The surface this binder covers is a patch where the target's helices meet its loops. The helices offer lysines beside aromatic rings; the loops add tyrosines, a proline and an asparagine, and a short strand borders them. The target is a DUF4258 domain-containing protein from Puniceispirillum, and the binder is a nanobody. All structures and binding effects described here are computed by a prediction model; none has been measured in a laboratory.

Target sequence: MTKPTALTPARATKMVWKLAANDLTTWIQRVHFKEQLAKRNLIVADVRYLLKFGYVYDDAEKSSQDGFWKYKVEGKTPNSHNRSLVVVIVPDFDTKMIKFITIFWKDEYPMRNPSGMLE

Starting binder sequence: QVQLVESGGGLVQAGDSLRLSCAASGRSISGYPMGWFRQALGKEREFVAVINGVGGSTYYTDSVKGRFTISRDNAKNTVYLQMNSLKPEDTAVYYCARGRPGYGTHLTNPEDVAYWGQGTQVTVSS

In silico complex, binder last:
Amino acid sequence: MTKPTALTPARATKMVWKLAANDLTTWIQRVHFKEQLAKRNLIVADVRYLLKFGYVYDDAEKSSQDGFWKYKVEGKTPNSHNRSLVVVIVPDFDTKMIKFITIFWKDEYPMRNPSGMLE
Amino acid sequence: QVQLVESGGGLVQAGDSLRLSCAASGRSISGYPMGWFRQALGKEREFVAVINGVGGSTYYTDSVKGRFTISRDNAKNTVYLQMNSLKPEDTAVYYCARGRPGYGTHLTNPEDVAYWGQGTQVTVSS
Repeated sequence: MTKPTALTPARATKMVWKLAANDLTTWIQRVHFKEQLAKRNLIVADVRYLLKFGYVYDDAEKSSQDGFWKYKVEGKTPNSHNRSLVVVIVPDFDTKMIKFITIFWKDEYPMRNPSGMLE
Repeated sequence: QVQLVESGGGLVQAGDSLRLSCAASGRSISGYPMGWFRQALGKEREFVAVINGVGGSTYYTDSVKGRFTISRDNAKNTVYLQMNSLKPEDTAVYYCARGRPGYGTHLTNPEDVAYWGQGTQVTVSS
């Protein structure tokens, strides 16, 4: 079976917008992701806005799950007080699922690639 | 180059409805976020509503949620704002807005707007 290639940032942005706008999309939120939300006083509504209106700028990174890719979705949200929020996701566009890896403020990691930290 | 022209404003009574239109020309709005802002006399221009270009996700400022509906018709290159249950506090000049091309635009912030319409006055009397 030929494995899918990563989407470009521009293509990934639009595909994530479409995925986030679909009410049937399944969100997979494990303990680590929920802890990262709580630690920063963020709620699901912040994440939902970020997926619906945020952007992918960086090239995708391989996921630990073969055939899947990690994307950083970035942006300011209405409640972010001018800070950029970053969520790391592994979307499955065919089955309409989003696995959430982690979330952080962009200014926390100016010299690292946080998308590669956890899976 | 994009030109945005609003229409549909006017003087109405509290509780009335109005529908604003924003006709875009020059470039297609398809695939791009579009928004509405308003500016009351003596106040700064404030965000009202945004609709995304893919998937049609919408977001509204709190004071208009449930009363206003933003929509788009890409074939007509037009954005609408349906305003129901109007209040005197909604009195303002309403501006159609489009963000900067090619970079992350957050149309909740007027500084991210690249193209403004001329504005249309909405006046709601008691």

Residues are numbered sequentially along each chain, not by an antibody scheme. At the start, the binder's second binding loop, CDR2, does most of the work. Its V50, N52, S57 and Y59 all touch the target's F53, while V54 rests against the target's K14, W17 and K18. From CDR3, the binder's H106 reaches the target's G75 and K76. Each round below mutates the parent sequence, meaning the best design so far.

## Round 1: T108L

Does T108L, in CDR3, reduce the binder's predicted affinity for the target?

Result: No, it is predicted to raise it, so L108 joins the parent sequence. T108 makes only slight contact with the target's Y49. L108 packs against Y49, T77 and P78. Leucine's larger, nonpolar side chain probably suits this patch better than threonine's.

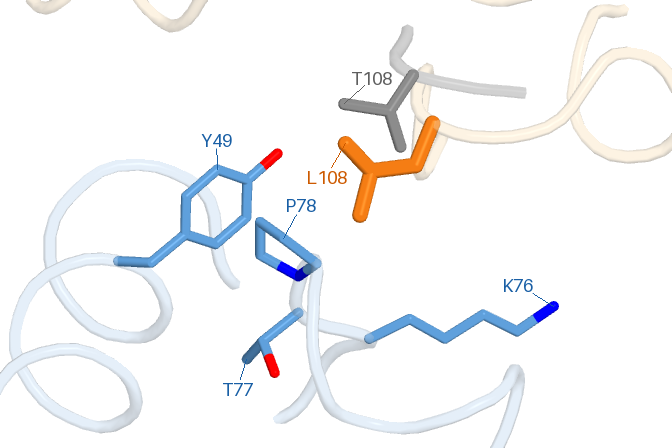
Close-up of T108L with the target's Y49, K76, T77 and P78; the old side chain is gray, the new one orange and the target's residues blue. Dashes in these pictures mark polar contacts in a single prediction; a bond that most other predictions lack is treated as absent in the text.

## Round 2: G55I/H106Y

Could you kindly advise me whether G55I/H106Y, one mutation in CDR2 and one in CDR3, weakens or strengthens the binder's predicted grip on the target?

Result: It weakens it greatly, by prediction, and the parent sequence stands. I55 gains contact with the target's W17, and Y106 reaches F53 and Y55. But H106's hydrogen bond to the backbone of the target's K76 disappears, and the binder's V54 loses K14 and K18. Those losses may outweigh the gains, though the pair doesn't show which mutation matters more.

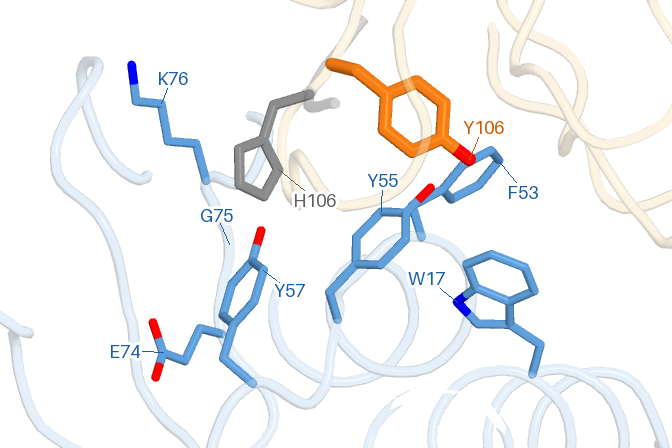
Close-up of H106Y with the target's W17, F53, Y55, Y57, E74, G75 and K76.

## Round 3: S57I

I'm curious, and would appreciate your insight: does S57I, in CDR2, leave the target bound more firmly than the parent sequence does?

Result: No, the prediction is far less firm, and S57 stays. In the parent, this small polar residue sits against the target's K52 and F53. The model finds no reliable placement for I57, so its contacts can't be read. A likely reason is that a greasy side chain is a poor neighbor for the charged K52.

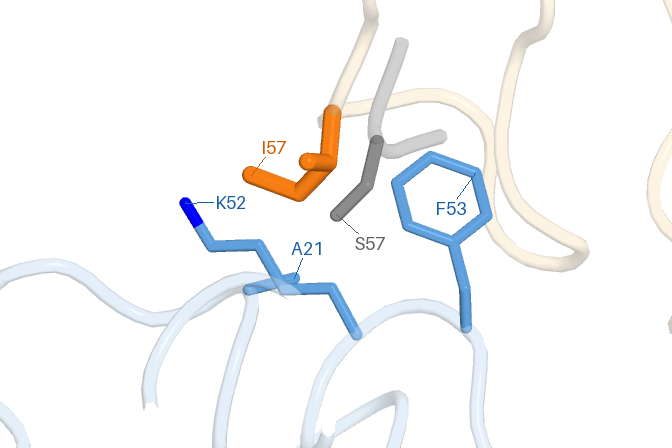
Close-up of S57I with the target's A21, K52 and F53.

## Round 4: N52D

Could you please describe how the N52D variant, changed in CDR2, fares against the target compared with the parent sequence?

Result: It fares far worse in the prediction, so N52 is kept. N52 lies against the target's W17 and F53, and its side chain hydrogen-bonds to the backbone of K52. D52 has no trustworthy modelled position. The two side chains are similar in size, so the added negative charge is the probable problem, even with a lysine nearby.

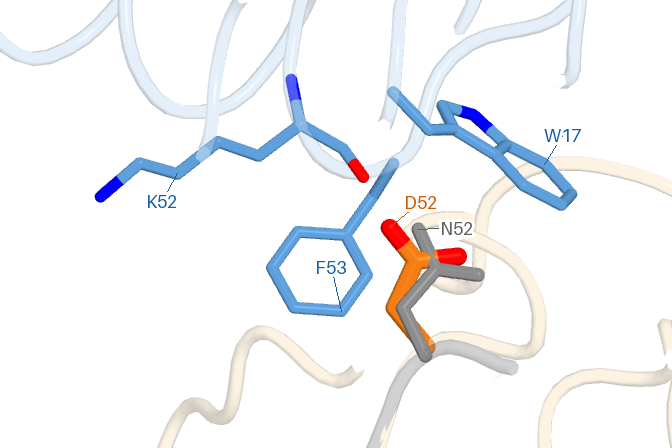
Close-up of N52D, the variant laid onto the earlier design's pose, with the target's W17, K52 and F53.

## Round 5: T58R/Y59N

Does T58R/Y59N, a neighboring pair in CDR2, reduce the binder's predicted affinity for the target?

Result: Yes, it is predicted to reduce it sharply, and neither mutation is carried forward. T58 only grazes the target's F53, whereas Y59 packs against Y49, F53 and P78. The model can't place either new side chain dependably. Asparagine has no aromatic ring to offer those neighbors, which may contribute, but R58's share remains unknown.

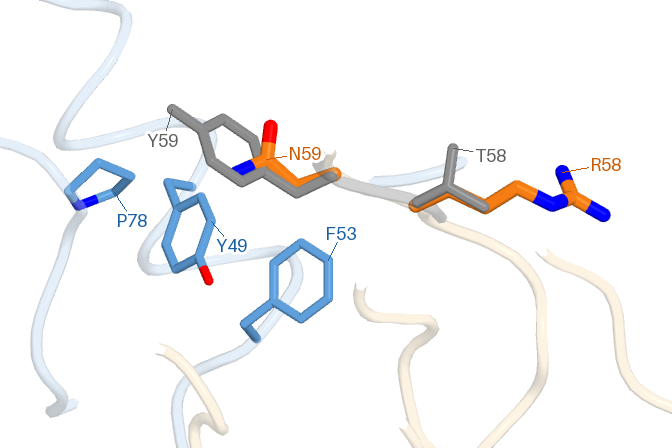
Close-up of T58R/Y59N with the target's Y49, F53 and P78.

## Round 6: G31L/I51F

Could you kindly advise me whether G31L/I51F, in CDR1 and CDR2, weakens or strengthens the binder's predicted grip on the target?

Result: It weakens it greatly, according to the model, and the parent sequence is unchanged. Both original residues touch the target lightly: G31 at K14 and W17, I51 at F53. Both replacements are bulkier, and the model settles neither one. Crowding is a reasonable guess, but the two effects can't be separated.

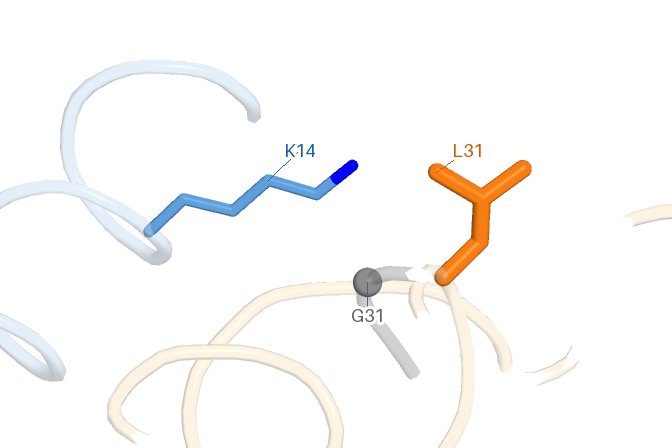
Close-up of G31L, the variant laid onto the earlier design's pose, with the target's K14.

## Round 7: Y32S/S57I

Does Y32S/S57I, which joins a CDR1 mutation to the CDR2 mutation from Round 3, leave the target more firmly bound than the parent sequence does?

Result: No, far less firmly, by prediction, so Y32 and S57 both remain. Y32 packs against the target's K14, and S57 against K52 and F53. Neither replacement gets a dependable position. S57I alone already brings a large predicted loss, so this round can't say what Y32S adds.

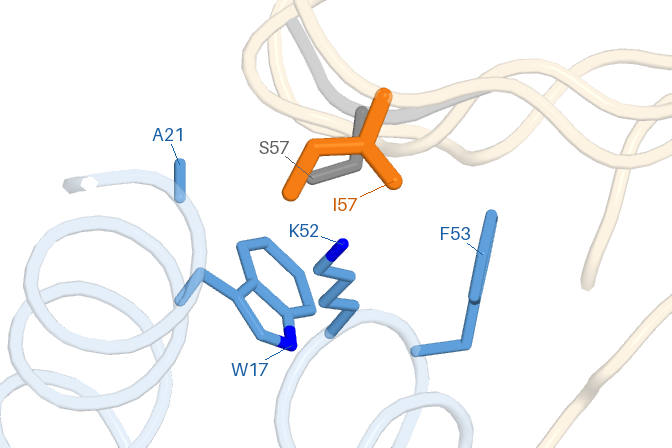
Close-up of S57I with the target's W17, A21, K52 and F53.

## Round 8: S57D/H106N

How does the S57D/H106N variant, changed in CDR2 and CDR3, fare against the target compared with the parent sequence?

Result: It is predicted to fare better, and both mutations enter the parent sequence. D57 keeps S57's contacts with the target's K52 and F53, adds A21, and forms a salt bridge with K52. N106 keeps the hydrogen bond to K76's backbone and trades contact with G75 for Y49 and F53. Elsewhere, the binder's L108 now touches K76, and E111 forms a salt bridge with it. Opposite charges at D57 and K52 plausibly help, but the pair shares the credit.

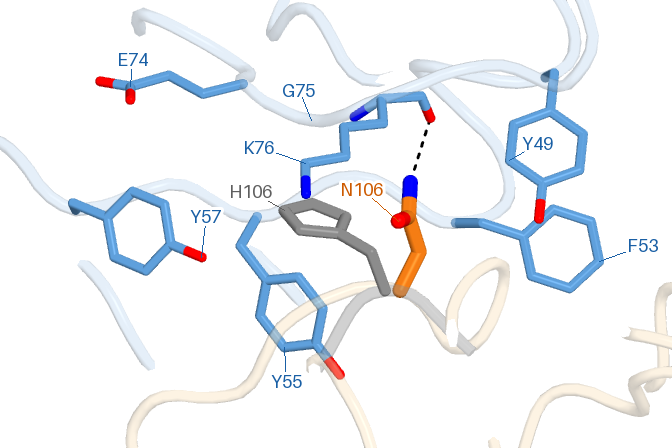
Close-up of H106N with the target's Y49, F53, Y55, Y57, E74, G75 and K76.

## Round 9: Y103F/G104W

Does Y103F/G104W, side by side in CDR3, reduce the binder's predicted affinity for the target?

Result: Yes, the predicted reduction is large, and the parent sequence keeps Y103 and G104. Y103 lightly touches the target's Y57, while G104 hydrogen-bonds to Y57 through its own backbone. The mutated pair can't be positioned with confidence. Tryptophan's bulk may disturb a spot where glycine has no side chain, though Y103F isn't tested separately.

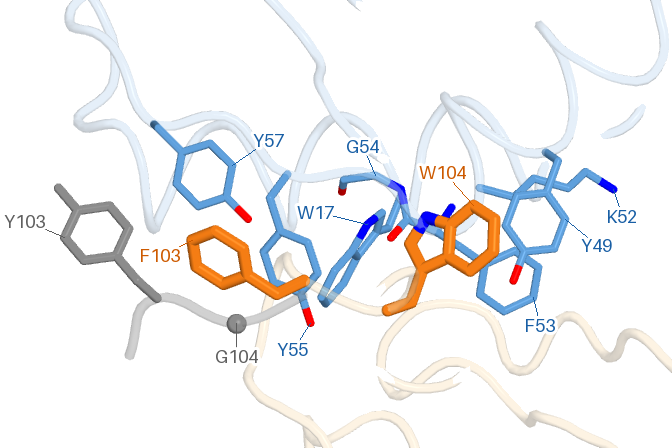
Close-up of Y103F/G104W, the variant laid onto the earlier design's pose, with the target's W17, Y49, K52, F53, G54, Y55 and Y57.

## Round 10: N109H

Would you say that N109H, in CDR3, weakens or strengthens the binder's predicted grip on the target?

Result: It weakens it, in the model's estimate, and N109 stays. N109 hydrogen-bonds to the target's N82. H109 loses that bond and makes only faint contact with K76 and N82. The lost polar link is the likeliest reason.

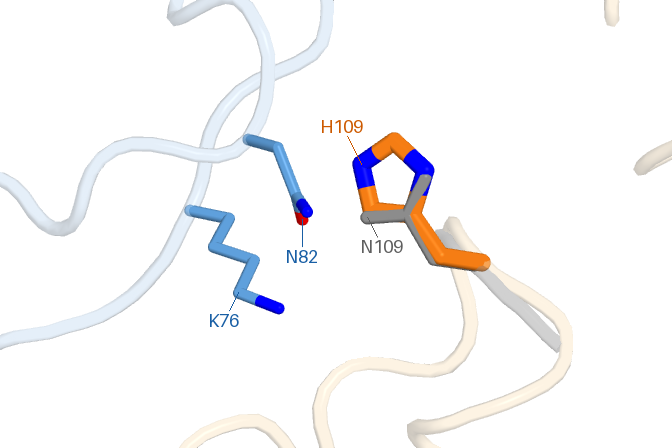
Close-up of N109H with the target's K76 and N82.

## Round 11: V50A

I'm curious whether V50A, in CDR2, leaves the target bound more firmly than the parent sequence does. What would you expect?

Result: Far less firm binding is predicted, so V50 is retained. V50 packs against the target's F53. A50 has no reliable modelled pose. Alanine is smaller and probably covers too little of that aromatic ring.

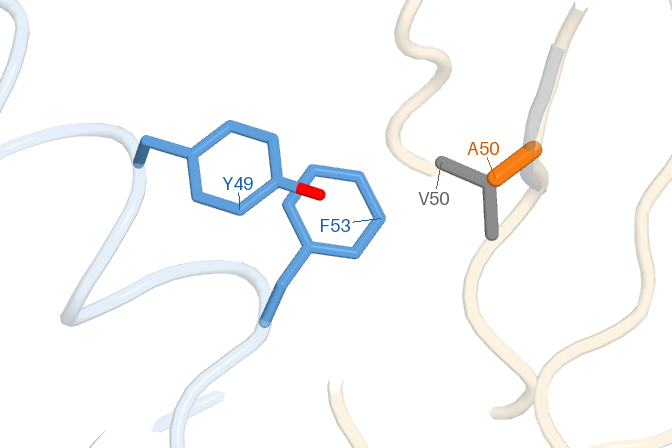
Close-up of V50A, the variant laid onto the earlier design's pose, with the target's Y49 and F53.

## Round 12: L108D/D112S

How does the L108D/D112S variant, with both changes in CDR3, fare against the target compared with the parent sequence?

Result: It fares far worse by prediction, and L108 and D112 stay in place. L108 packs against the target's Y49, K76, T77 and P78, while D112 forms a salt bridge with K76. The model places neither replacement securely. The double mutation gives up a nonpolar contact and a charge pair, either of which could matter.

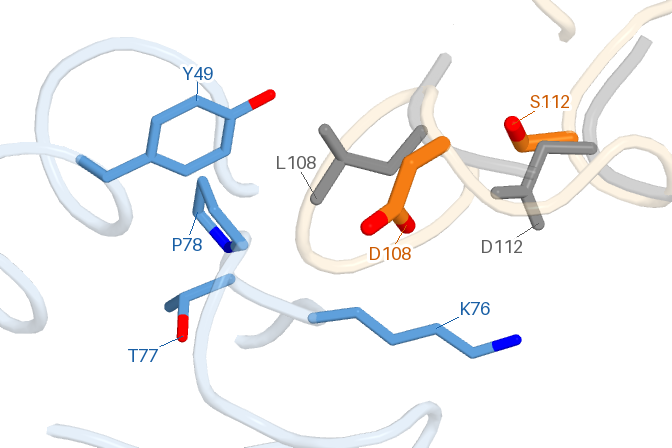
Close-up of L108D/D112S, the variant laid onto the earlier design's pose, with the target's Y49, K76, T77 and P78.

## Round 13: Y59W/Y103L

Does Y59W/Y103L, in CDR2 and CDR3, reduce the binder's predicted affinity for the target?

Result: Yes, a large reduction is predicted, and the parent sequence carries on unchanged. Yet W59 packs against the same target residues as Y59, namely Y49, F53 and P78, and L103 touches Y57 as lightly as Y103 does. The contacts don't explain this result.

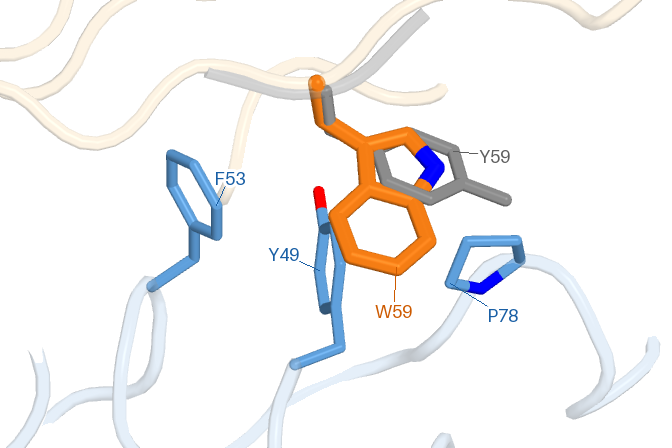
Close-up of Y59W with the target's Y49, F53 and P78.

## Round 14: G99D/N109H

N109H returns from Round 10, now with G99D, also in CDR3. Does the pair weaken or strengthen the binder's predicted grip on the target?

Result: It strengthens it, by prediction, and both mutations join the parent sequence. G99 has no lasting contact with the target, whereas D99 hydrogen-bonds to Y55. H109 now packs against N82, though the binder's E111 loses its salt bridge with K76. Since N109H alone is predicted to weaken binding, G99D appears to make the difference here, probably through its new polar contact.

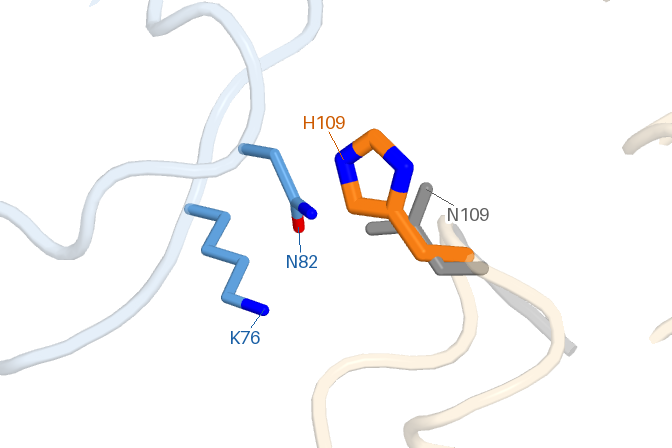
Close-up of N109H with the target's K76 and N82.

## Round 15: N52W/D99V

Does N52W/D99V, in CDR2 and CDR3, leave the target bound more firmly than the parent sequence does?

Result: No, far less firmly, the model predicts, so neither mutation is kept. N52 contributes its contacts with the target's W17 and F53 and its bond to K52's backbone; D99 contributes its bond to Y55. Neither new side chain has a credible placement. Both replacements are nonpolar and can't readily replace those hydrogen bonds, but their separate costs are unknown.

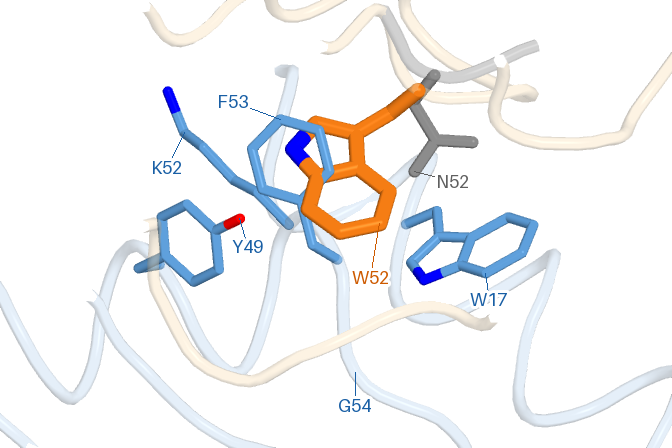
Close-up of N52W, the variant laid onto the earlier design's pose, with the target's W17, Y49, K52, F53 and G54.

## What this target wants

The best design is the parent sequence from Round 14, carrying T108L, S57D, H106N, G99D and N109H. It is predicted to bind far better than the start.

Final binder sequence: QVQLVESGGGLVQAGDSLRLSCAASGRSISGYPMGWFRQALGKEREFVAVINGVGGDTYYTDSVKGRFTISRDNAKNTVYLQMNSLKPEDTAVYYCARDRPGYGTNLLHPEDVAYWGQGTQVTVSS

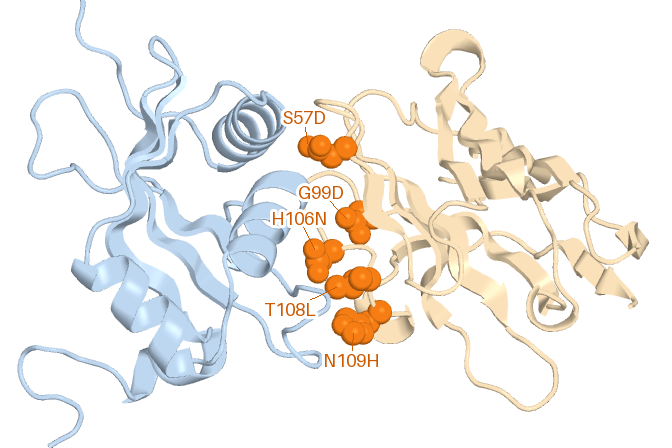
The whole final complex, with the target pale blue, the binder pale orange, and the side chains that differ from the start as orange spheres.

In CDR2, the predictions favor a snug fit around the target's F53. Position 50 wants valine rather than the smaller alanine. Position 52 wants asparagine: aspartate alone is costly, and tryptophan fails alongside D99V. Position 57 suits aspartate, facing K52, and isoleucine is best avoided. Tyrosine is the safest choice at 59, although both alternatives were tried only in pairs.

In CDR3, position 108 favors leucine against Y49, T77 and P78; aspartate there fails, but only together with D112S. Asparagine at 106 keeps the bond to K76's backbone, while tyrosine loses it in a failing pair. Aspartate at 99 can reach Y55, and it seems to make histidine acceptable at 109, where histidine alone does worse than asparagine. D112 pairs with K76 and looks worth keeping.

Overall, the predictions favor nonpolar side chains against the rings and proline, acids placed to meet K52 and K76, and polar groups that keep their hydrogen bonds. They advise caution with added bulk at G31, I51, G55 and G104, where every test was a double mutation. A matching list of contacts is no guarantee either, as Y59W/Y103L shows.